Side-chain swaps in a minibinder against a DUF4031 domain-containing protein

The target was a DUF4031 domain-containing protein.

Target sequence: MTVYVDDMYRTAMGRFRHMKMSHMIADSTDELLAMADRIGLKRKWLQKAGTADEHFDIGMGLRAKAVAAGAVEITMRELQRRCAARRSATTHEQSN

Starting binder sequence: SKLERIKELLKEAARVSGVNTPLLSFLEFERAKETGELPGGLGPYQPLTDEEVKAVNRSAIDFLKEVAPDVPEDKRKKMIELAEEAEKILNSL

Computed backbone of the complex, before any changes:
């Protein structure tokens, strides 16, 4: 199971007053939803479901729970790379 | 307004470059202003000060510059041009 959480909370883009947000993605939808269940995040908050940009937005509390449950901490740049790679893989498969 | 122009420039930069997911929170911030709710059920939106808005826009611009080497060469120049134009406007505020 490979779930990733980024570090957007370190930037102004992730800060809304006292709320600090980051992204959570996974190698598959099933892994992402399983982590959400494990940390008590409701599945209905899944963003961009079924696309290369599929993710949850998480606050610091849920982020800490995800890391404690085995999520890998990555940068925003690495998260972008992973989403871009998924988009390219989908396009390649379609052109076959 | 200048802020609306910056938003449009950064939105276009994301579109041209394919740099989407980290900027999704920036773009969803604009939706949250309209709806009154932060994305993902994270709570009510509270208005940012002018300085906080400037910091958000600067952070988005800095991220585009940081990831520029990862953008395909044929799209990179245009993305940087848009980000630099947004920065020029932001610096004028």
């Amino acid at each position: 199971m490979t779930v990733y959480v980024d570090d957007m909370y370190r930037t102004a883009m992730g800060r809304f007053r006292h709320m600090k947000m980051s992204h959570m993605i996974a190698d598959s939808t099933d892994e992402l939803l399983a982590m959400a269940d494990r940390i008590g995040l409701k599945r209905k908050w899944l963003q961009k479901a079924g696309t290369a940009d599929e993710h949850f937005d998480i606050g610091m509390g849920l982020r800490a729970k995800a890391v404690a449950a085995g999520a890998v901490e990555i940068t925003m740049r690495e998260l972008q790379r992973r989403c871009a790679a998924r988009r390219s893989a989908t396009t390649h498969e379609q052109s076959n | 307004s200048k802020l609306e122009r910056i938003k449009e420039l950064l939105k276009e930069a994301a579109r041209v470059s394919g740099v989407n997911t980290p900027l999704l929170s920036f773009l969803e911030f604009e939706r949250a202003k309209e709806t009154g709710e932060l994305p993902g059920g994270l709570g009510p939106y509270q208005p940012l000060t002018d300085e906080e808005v400037k910091a958000v826009n600067r952070s988005a611009i800095d991220f585009l510059k940081e990831v520029a080497p990862d953008v395909p060469e044929d799209k990179r120049k245009k993305m940087i041009e848009l980000a630099e134009e947004a920065e020029k406007i932001l610096n004028s505020l």

All structures and binding effects described here were predicted by computation, not measured in a laboratory.

The first variant put asparagine in place of Leu38 and isoleucine in place of Leu48. Both loop leucines had touched target Phe16, and Leu38 also target Met19. Introducing the pair gave no shift in predicted binding against the template, meaning the best design so far, here the starting binder. Asn38 kept only target Met19, while Ile48 reached target Phe16 and Arg17, so loss and gain may have cancelled. Neither swap was kept.

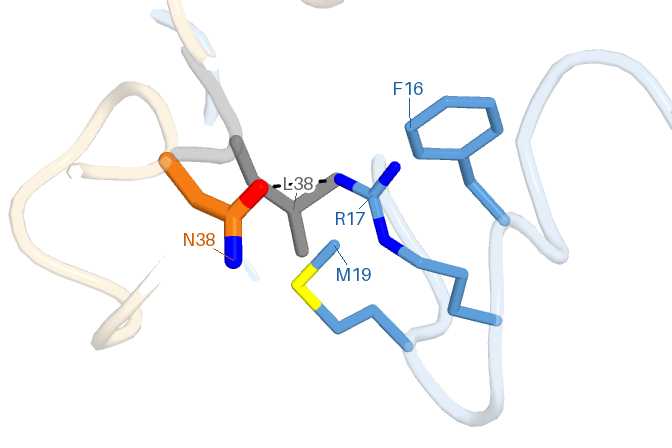
Asparagine (orange, new) in place of Leu38 (gray, old), with target Phe16, Arg17 and Met19 in blue. Here and below, any dashes link polar atoms that lie close in one sampled model; the text counts only contacts that most of the models share.

Next came phenylalanine in place of Pro22 and tyrosine in place of Phe26. The loop proline had rested against target Met76, Leu79 and Gln80, while Phe26, in helix 2, grazed target Met13. With these swaps, predicted binding improved, and both entered the template. Yet Phe22 only brushed target Gln80 in this model, and Tyr26 had no consistent partner. The contacts did not explain the gain, and neither swap could be credited alone.

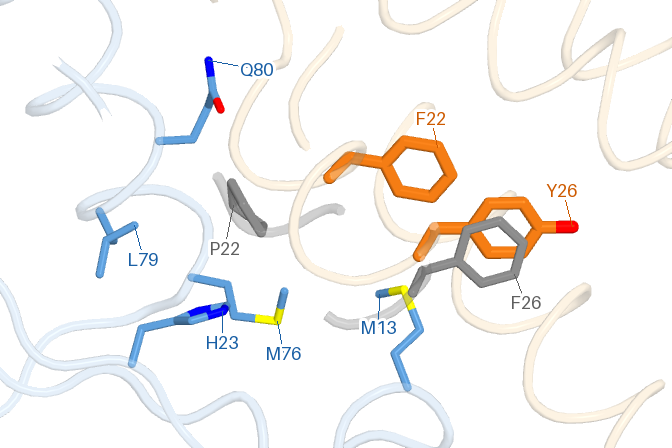
Phenylalanine in place of Pro22 and tyrosine in place of Phe26, with target Met13, His23, Met76, Leu79 and Gln80.

In binder helix 3, alanine went in place of Val56 and glycine in place of Ala60. Val56 had touched target Ala12 and Met13, and Ala60 just reached the latter. Predicted affinity after the swaps was about the same, and the template stood. Ala56 still met target Met13, and binder Ser59 joined it, perhaps making up for the trimmed side chains.

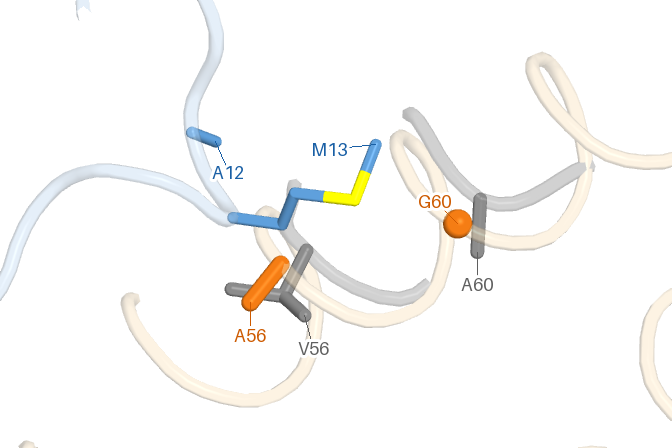
Alanine in place of Val56 and glycine in place of Ala60, with target Ala12 and Met13.

Tryptophan in place of Glu28 removed a helix 2 carboxylate that sat near the like charge of target Asp57. If this swap were made, binding would probably be untouched, according to the prediction, and it was not adopted here. The indole lay against target Phe16, Met21 and Asp57. Trading repulsion for packing looked favorable, so the contacts left the flat result unexplained.

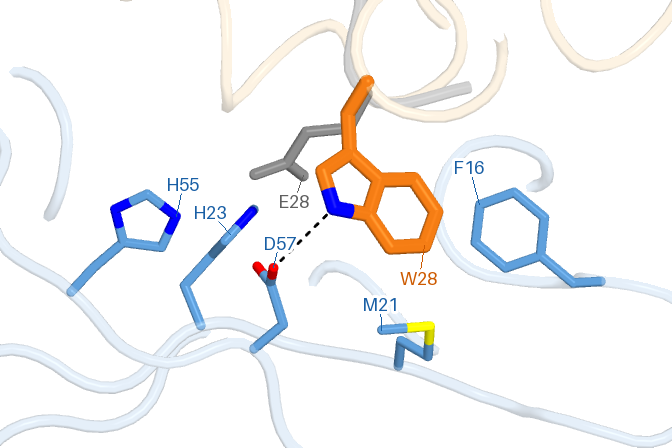
Tryptophan in place of Glu28, with target Phe16, Met21, His23, His55 and Asp57.

Another variant carried leucine in place of Pro39 and phenylalanine in place of Glu66. The loop proline had leaned on target Met21 and Asp57, and Glu66, in helix 3, skimmed target Arg77. Introducing both brought a decline in predicted binding, and they were dropped. Leu39 exchanged target Met21 for Gln47, while Phe66 settled against target Arg77. Losing proline's rigidity may have hurt, though the swaps were not separated.

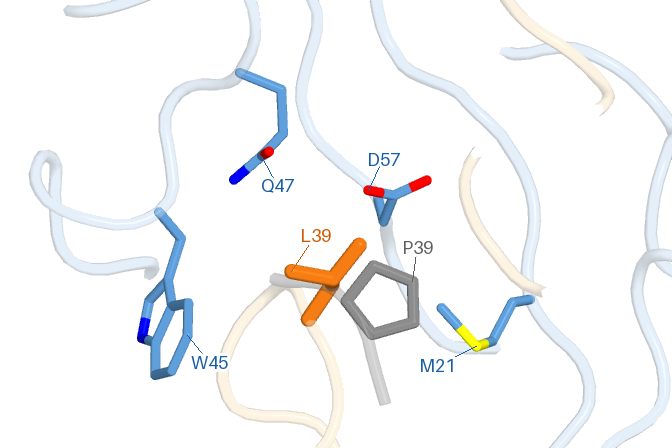
Leucine in place of Pro39, with target Met21, Trp45, Gln47 and Asp57.

Isoleucine in place of Val19 was then paired with tryptophan in place of Glu28. The loop valine had touched target Gln80, and the glutamate lay near target Asp57. As for this pair, modelled binding was essentially unaffected, and the template stayed. Ile19 kept the valine's contact, but Trp28 now only grazed target Met13, suggesting that the indole had no firmly preferred seat.

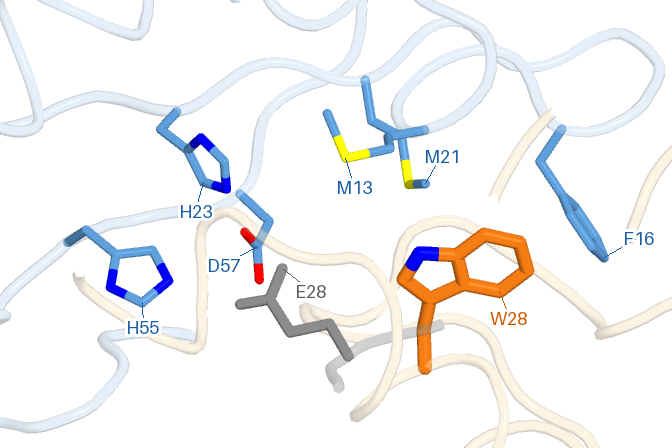
Tryptophan in place of Glu28, with target Met13, Phe16, Met21 and Asp57.

The following variant combined tryptophan in place of Glu28 with arginine in place of Phe29. In helix 2, Glu28 had faced target Asp57, and Phe29 had lain against target Phe16. Predicted affinity after these swaps was improved, and both were carried forward. Trp28 covered target Phe16, Met21 and Asp57, while Arg29 hydrogen-bonded to the backbone of target Ala12, Met13 and Arg15. A target helix ends there, and the free carbonyls at such an end suit arginine's positive, hydrogen-donating tip. Since tryptophan alone had made no difference, arginine probably drove the gain, possibly with its neighbor's help.

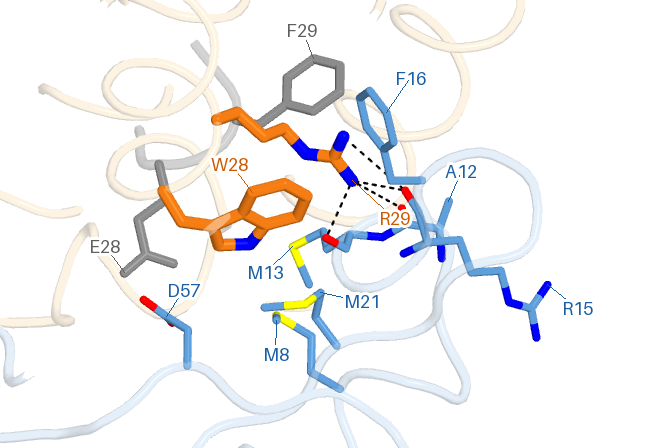
Tryptophan in place of Glu28 and arginine in place of Phe29, with target Ala12, Met13, Arg15, Phe16, Met21 and Asp57.

In the binder loop after helix 2, glutamate went in place of Gly41 and phenylalanine in place of Tyr45. Gly41 had brushed target Trp45, and Tyr45 had rested on target Phe16. If these swaps were made, binding would be expected to weaken, so neither was kept. Glu41 found no lasting partner, while Phe45 held the tyrosine's contact. The loop may have needed glycine's flexibility or tyrosine's hydroxyl.

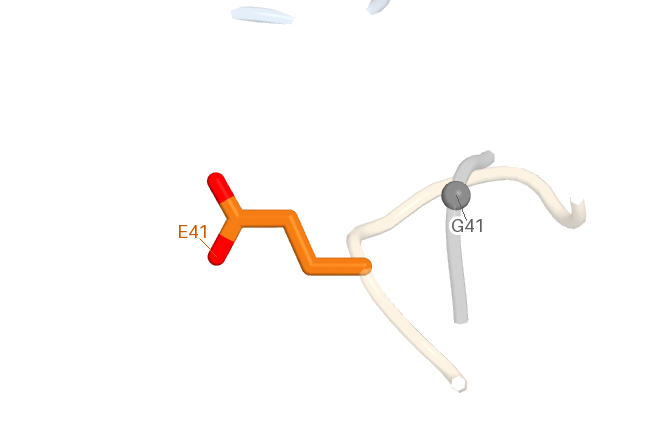
Glutamate in place of Gly41, with the old binder laid onto the new pose and no target residue near enough to draw.

Tyrosine in place of Arg29 changed the residue that bonded to the backbone of target Ala12, Met13 and Arg15. Introducing it produced a decline in computed binding, and arginine stayed. Tyr29 lay against target Phe16, as the original phenylalanine had, and the backbone bonds vanished. This single swap supported the inference that capping the target helix was worth more here than aromatic packing.

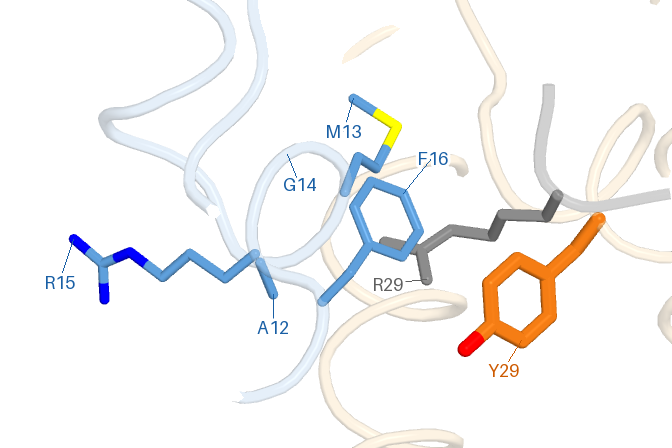
Tyrosine in place of Arg29, with target Ala12, Met13, Gly14, Arg15 and Phe16.

Phenylalanine in place of Thr35 came with methionine in place of Val67. Thr35, in helix 2, had made no regular contact, and Val67, in helix 3, had touched target Arg77. With this pair, predicted binding was largely unaffected, and neither was retained. Phe35 reached target Lys44 and Trp45, and Met67 added target Gln80. Losses elsewhere, including the bond from binder Gly18 to target Arg87, may have offset the extra packing.

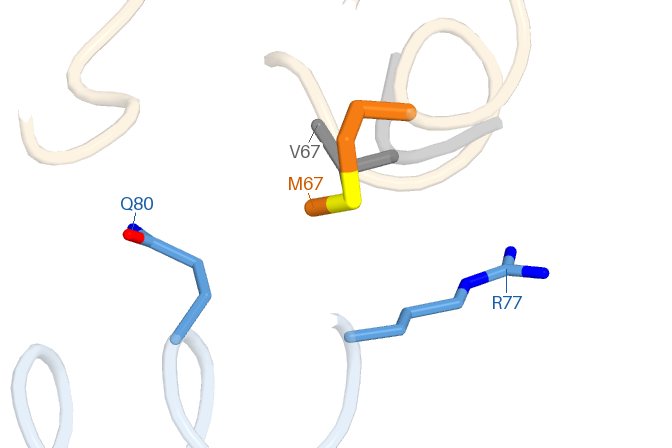
Methionine in place of Val67, with target Arg77 and Gln80.

Glutamine in place of Glu52 neutralized a helix 3 residue that formed a salt bridge with target Arg17. Computed affinity after the swap was about unchanged, and the template kept glutamate. Gln52 hardly reached that arginine. The bridge probably contributed little, as is common for charge pairs that compete with water.

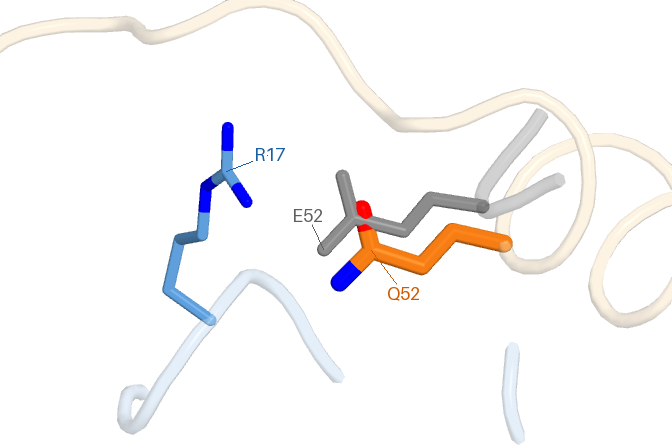
Glutamine in place of Glu52, with target Arg17.

Next were leucine in place of Val19 and glutamate in place of Tyr45, loop positions that touched target Gln80 and Phe16, respectively. If both were made, binding would probably be compromised, the prediction indicated, and they were set aside. Each new side chain kept its partner, but the binder backbone lost hydrogen bonds from Gly18 to target Gln80 and Arg87, and from Asn20 to target Gln80. Leucine may have shifted its loop, or glutamate may have been a poor neighbor for an aromatic ring.

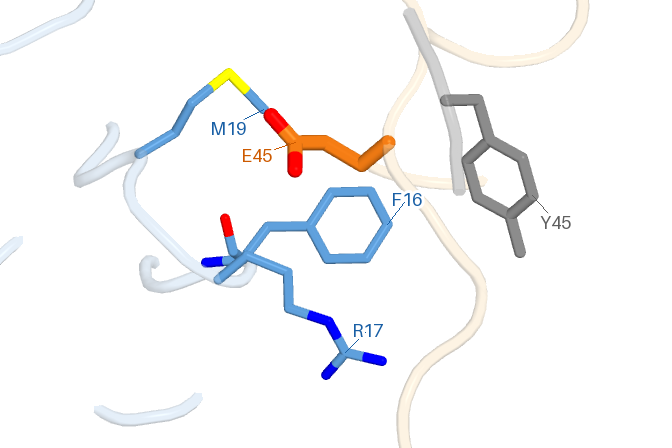
Glutamate in place of Tyr45, with target Phe16, Arg17 and Met19.

Methionine in place of Asn20 altered a loop residue that hydrogen-bonded to target Asp53, Gln80 and Arg87. Introducing it gave no real shift in predicted binding, and the template stood. Met20 preserved the backbone bond to target Gln80 and lay along target Cys83, Ala84 and Arg87. The asparagine's side-chain bonds therefore seemed dispensable.

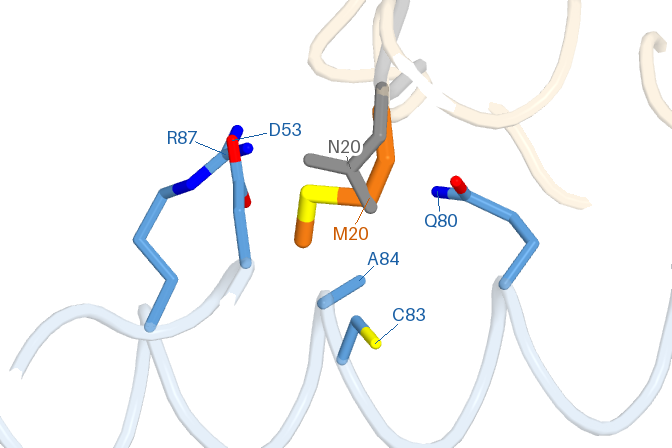
Methionine in place of Asn20, with target Asp53, Gln80, Cys83, Ala84 and Arg87.

Alanine in place of Asn20 cut the same side chain, with its bonds to target Asp53, Gln80 and Arg87, back to a methyl group. With this swap, predicted binding improved, and Ala20 joined the template. It held only the backbone bond to target Gln80, and no new contact accounted for the gain. Perhaps a small residue let the loop settle without the cost of immobilizing asparagine or methionine.

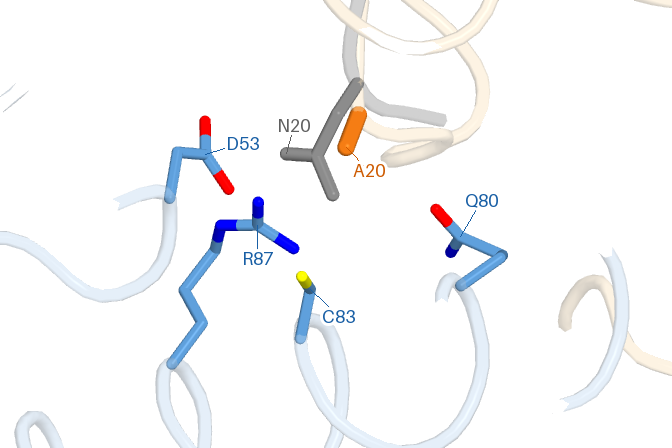
Alanine in place of Asn20, with target Asp53, Gln80, Cys83 and Arg87.

Lysine in place of Pro39 changed the loop residue lying against target Met21 and Asp57. Predicted affinity after this swap was reduced, and proline remained. Lys39 formed a salt bridge with target Asp57 but left target Met21, as leucine had. Proline's fit against that methionine, or its restraint of the loop, apparently mattered more than pairing charges.

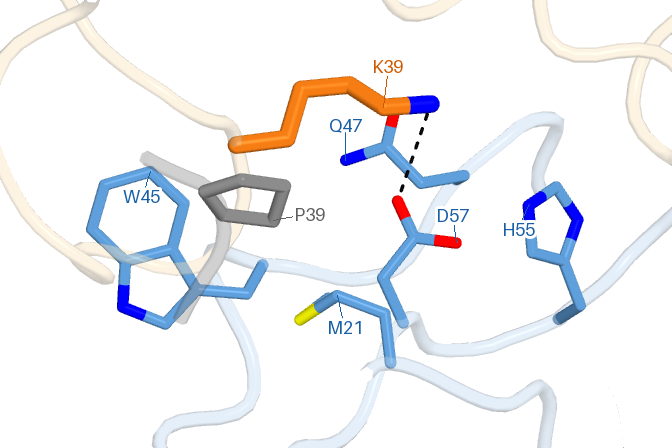
Lysine in place of Pro39, with target Met21, Trp45, Gln47, His55 and Asp57.

Glutamate in place of Leu23 was tried with tryptophan in place of Phe63. The loop leucine had nestled among target His23, Met76, Leu79 and Gln80, while Phe63, in helix 3, touched target Met13 and Met76. If these swaps were made, binding would be expected to suffer, and both were discarded. Glu23 turned to a salt bridge with target Lys48, and binder Phe22 lost target His23 and Asp53. Trp63 kept both methionines and added target Arg77 and Gln80. Vacating the leucine's largely nonpolar site was a plausible cause, though the bulkier ring could also have contributed.

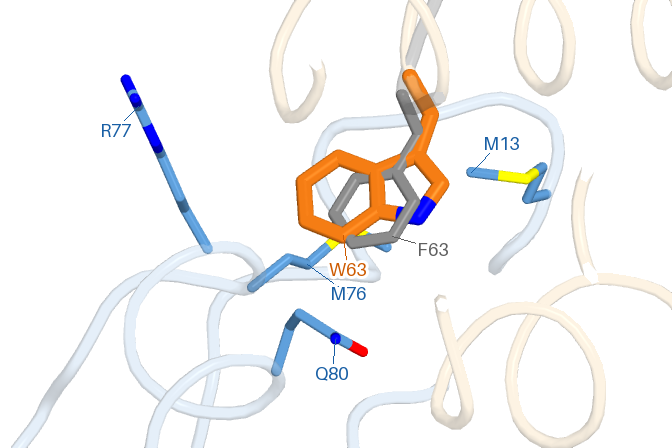
Tryptophan in place of Phe63, with target Met13, Met76, Arg77 and Gln80.

Aspartate in place of Phe22 accompanied isoleucine in place of Leu42, both in loops. In this template Phe22 sat among target His23, Asp53, His55, Leu79 and Cys83, and Leu42 touched target Met19 and Met21. Introducing the pair brought a decline in modelled binding, and neither was kept. Ile42 retained both methionines. Asp22 gained a salt bridge with target Lys48 and a backbone bond to target His23, but left target Asp53, Leu79 and Cys83. The polar contacts probably failed to repay the loss of the ring.

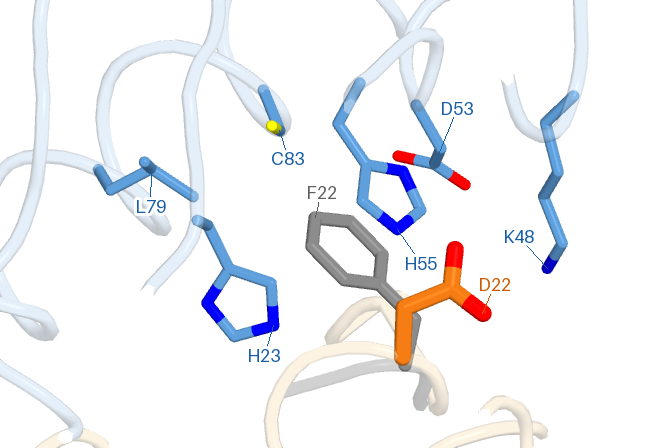
Aspartate in place of Phe22, with target His23, Lys48, Asp53, His55, Leu79 and Cys83.

Arginine in place of Leu48 was combined with tyrosine in place of Phe63. Leu48 had touched target Phe16, and Phe63 target Met13 and Met76. With these swaps, predicted binding suffered severely, and the template was retained. Both new residues kept those partners and added hydrogen bonds to the target backbone, Arg48 at target Arg15 and Tyr63 at target Met76. However, binder Arg29 lost its bonds to target Ala12 and Arg15, and binder Leu23 lost target Met76. The binder's two arginines may have competed for one site, and the hydroxyl may have disturbed nonpolar packing, but neither effect was isolated.

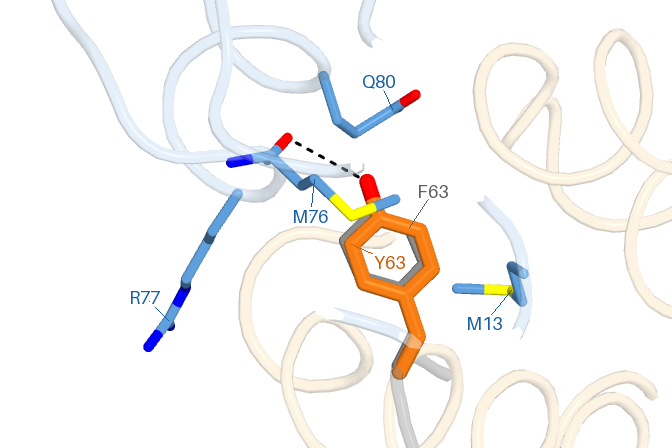
Tyrosine in place of Phe63, with target Met13, Met76, Arg77 and Gln80.

The best design overall carried Ala20, Phe22, Tyr26, Trp28 and Arg29, and its predicted binding was far better than the starting binder's, with a confidently modelled interface.

Final binder sequence: SKLERIKELLKEAARVSGVATFLLSYLWRERAKETGELPGGLGPYQPLTDEEVKAVNRSAIDFLKEVAPDVPEDKRKKMIELAEEAEKILNSL

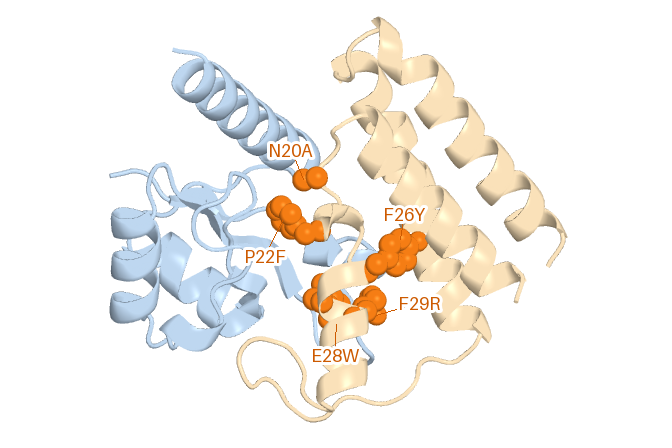
The whole final complex, with the target pale blue, the binder pale orange and side chains that differ from the start as orange spheres.

The predictions favored a binder loop whose backbone, at Gly18 and Ala20, bonded to the target helix bearing Gln80 and Arg87, with a small side chain at position 20. Beside it they favored nonpolar bulk, with binder Phe22 and Leu23 against target His23 and Leu79. At binder position 29 they preferred arginine to an aromatic ring, apparently to cap the target helix around Ala12 and Met13. Binder Tyr26 and Trp28 came along in successful pairs without showing a benefit of their own.

Elsewhere, the favored binder kept Pro39 on target Met21, covered target Phe16 and Met19 with leucines and Tyr45, and set Phe63 against target Met13 and Met76. Binder Asp70 paired with target Arg77 and Arg81 but was never varied, while positions 52, 56 and 60 tolerated the changes tried. The predictions disfavored variants that traded packing for salt bridges at binder positions 22, 23 or 39, put glutamate at 41 or 45, or combined arginine at 48 with tyrosine at 63, although of these only the swap at 39 was tested alone.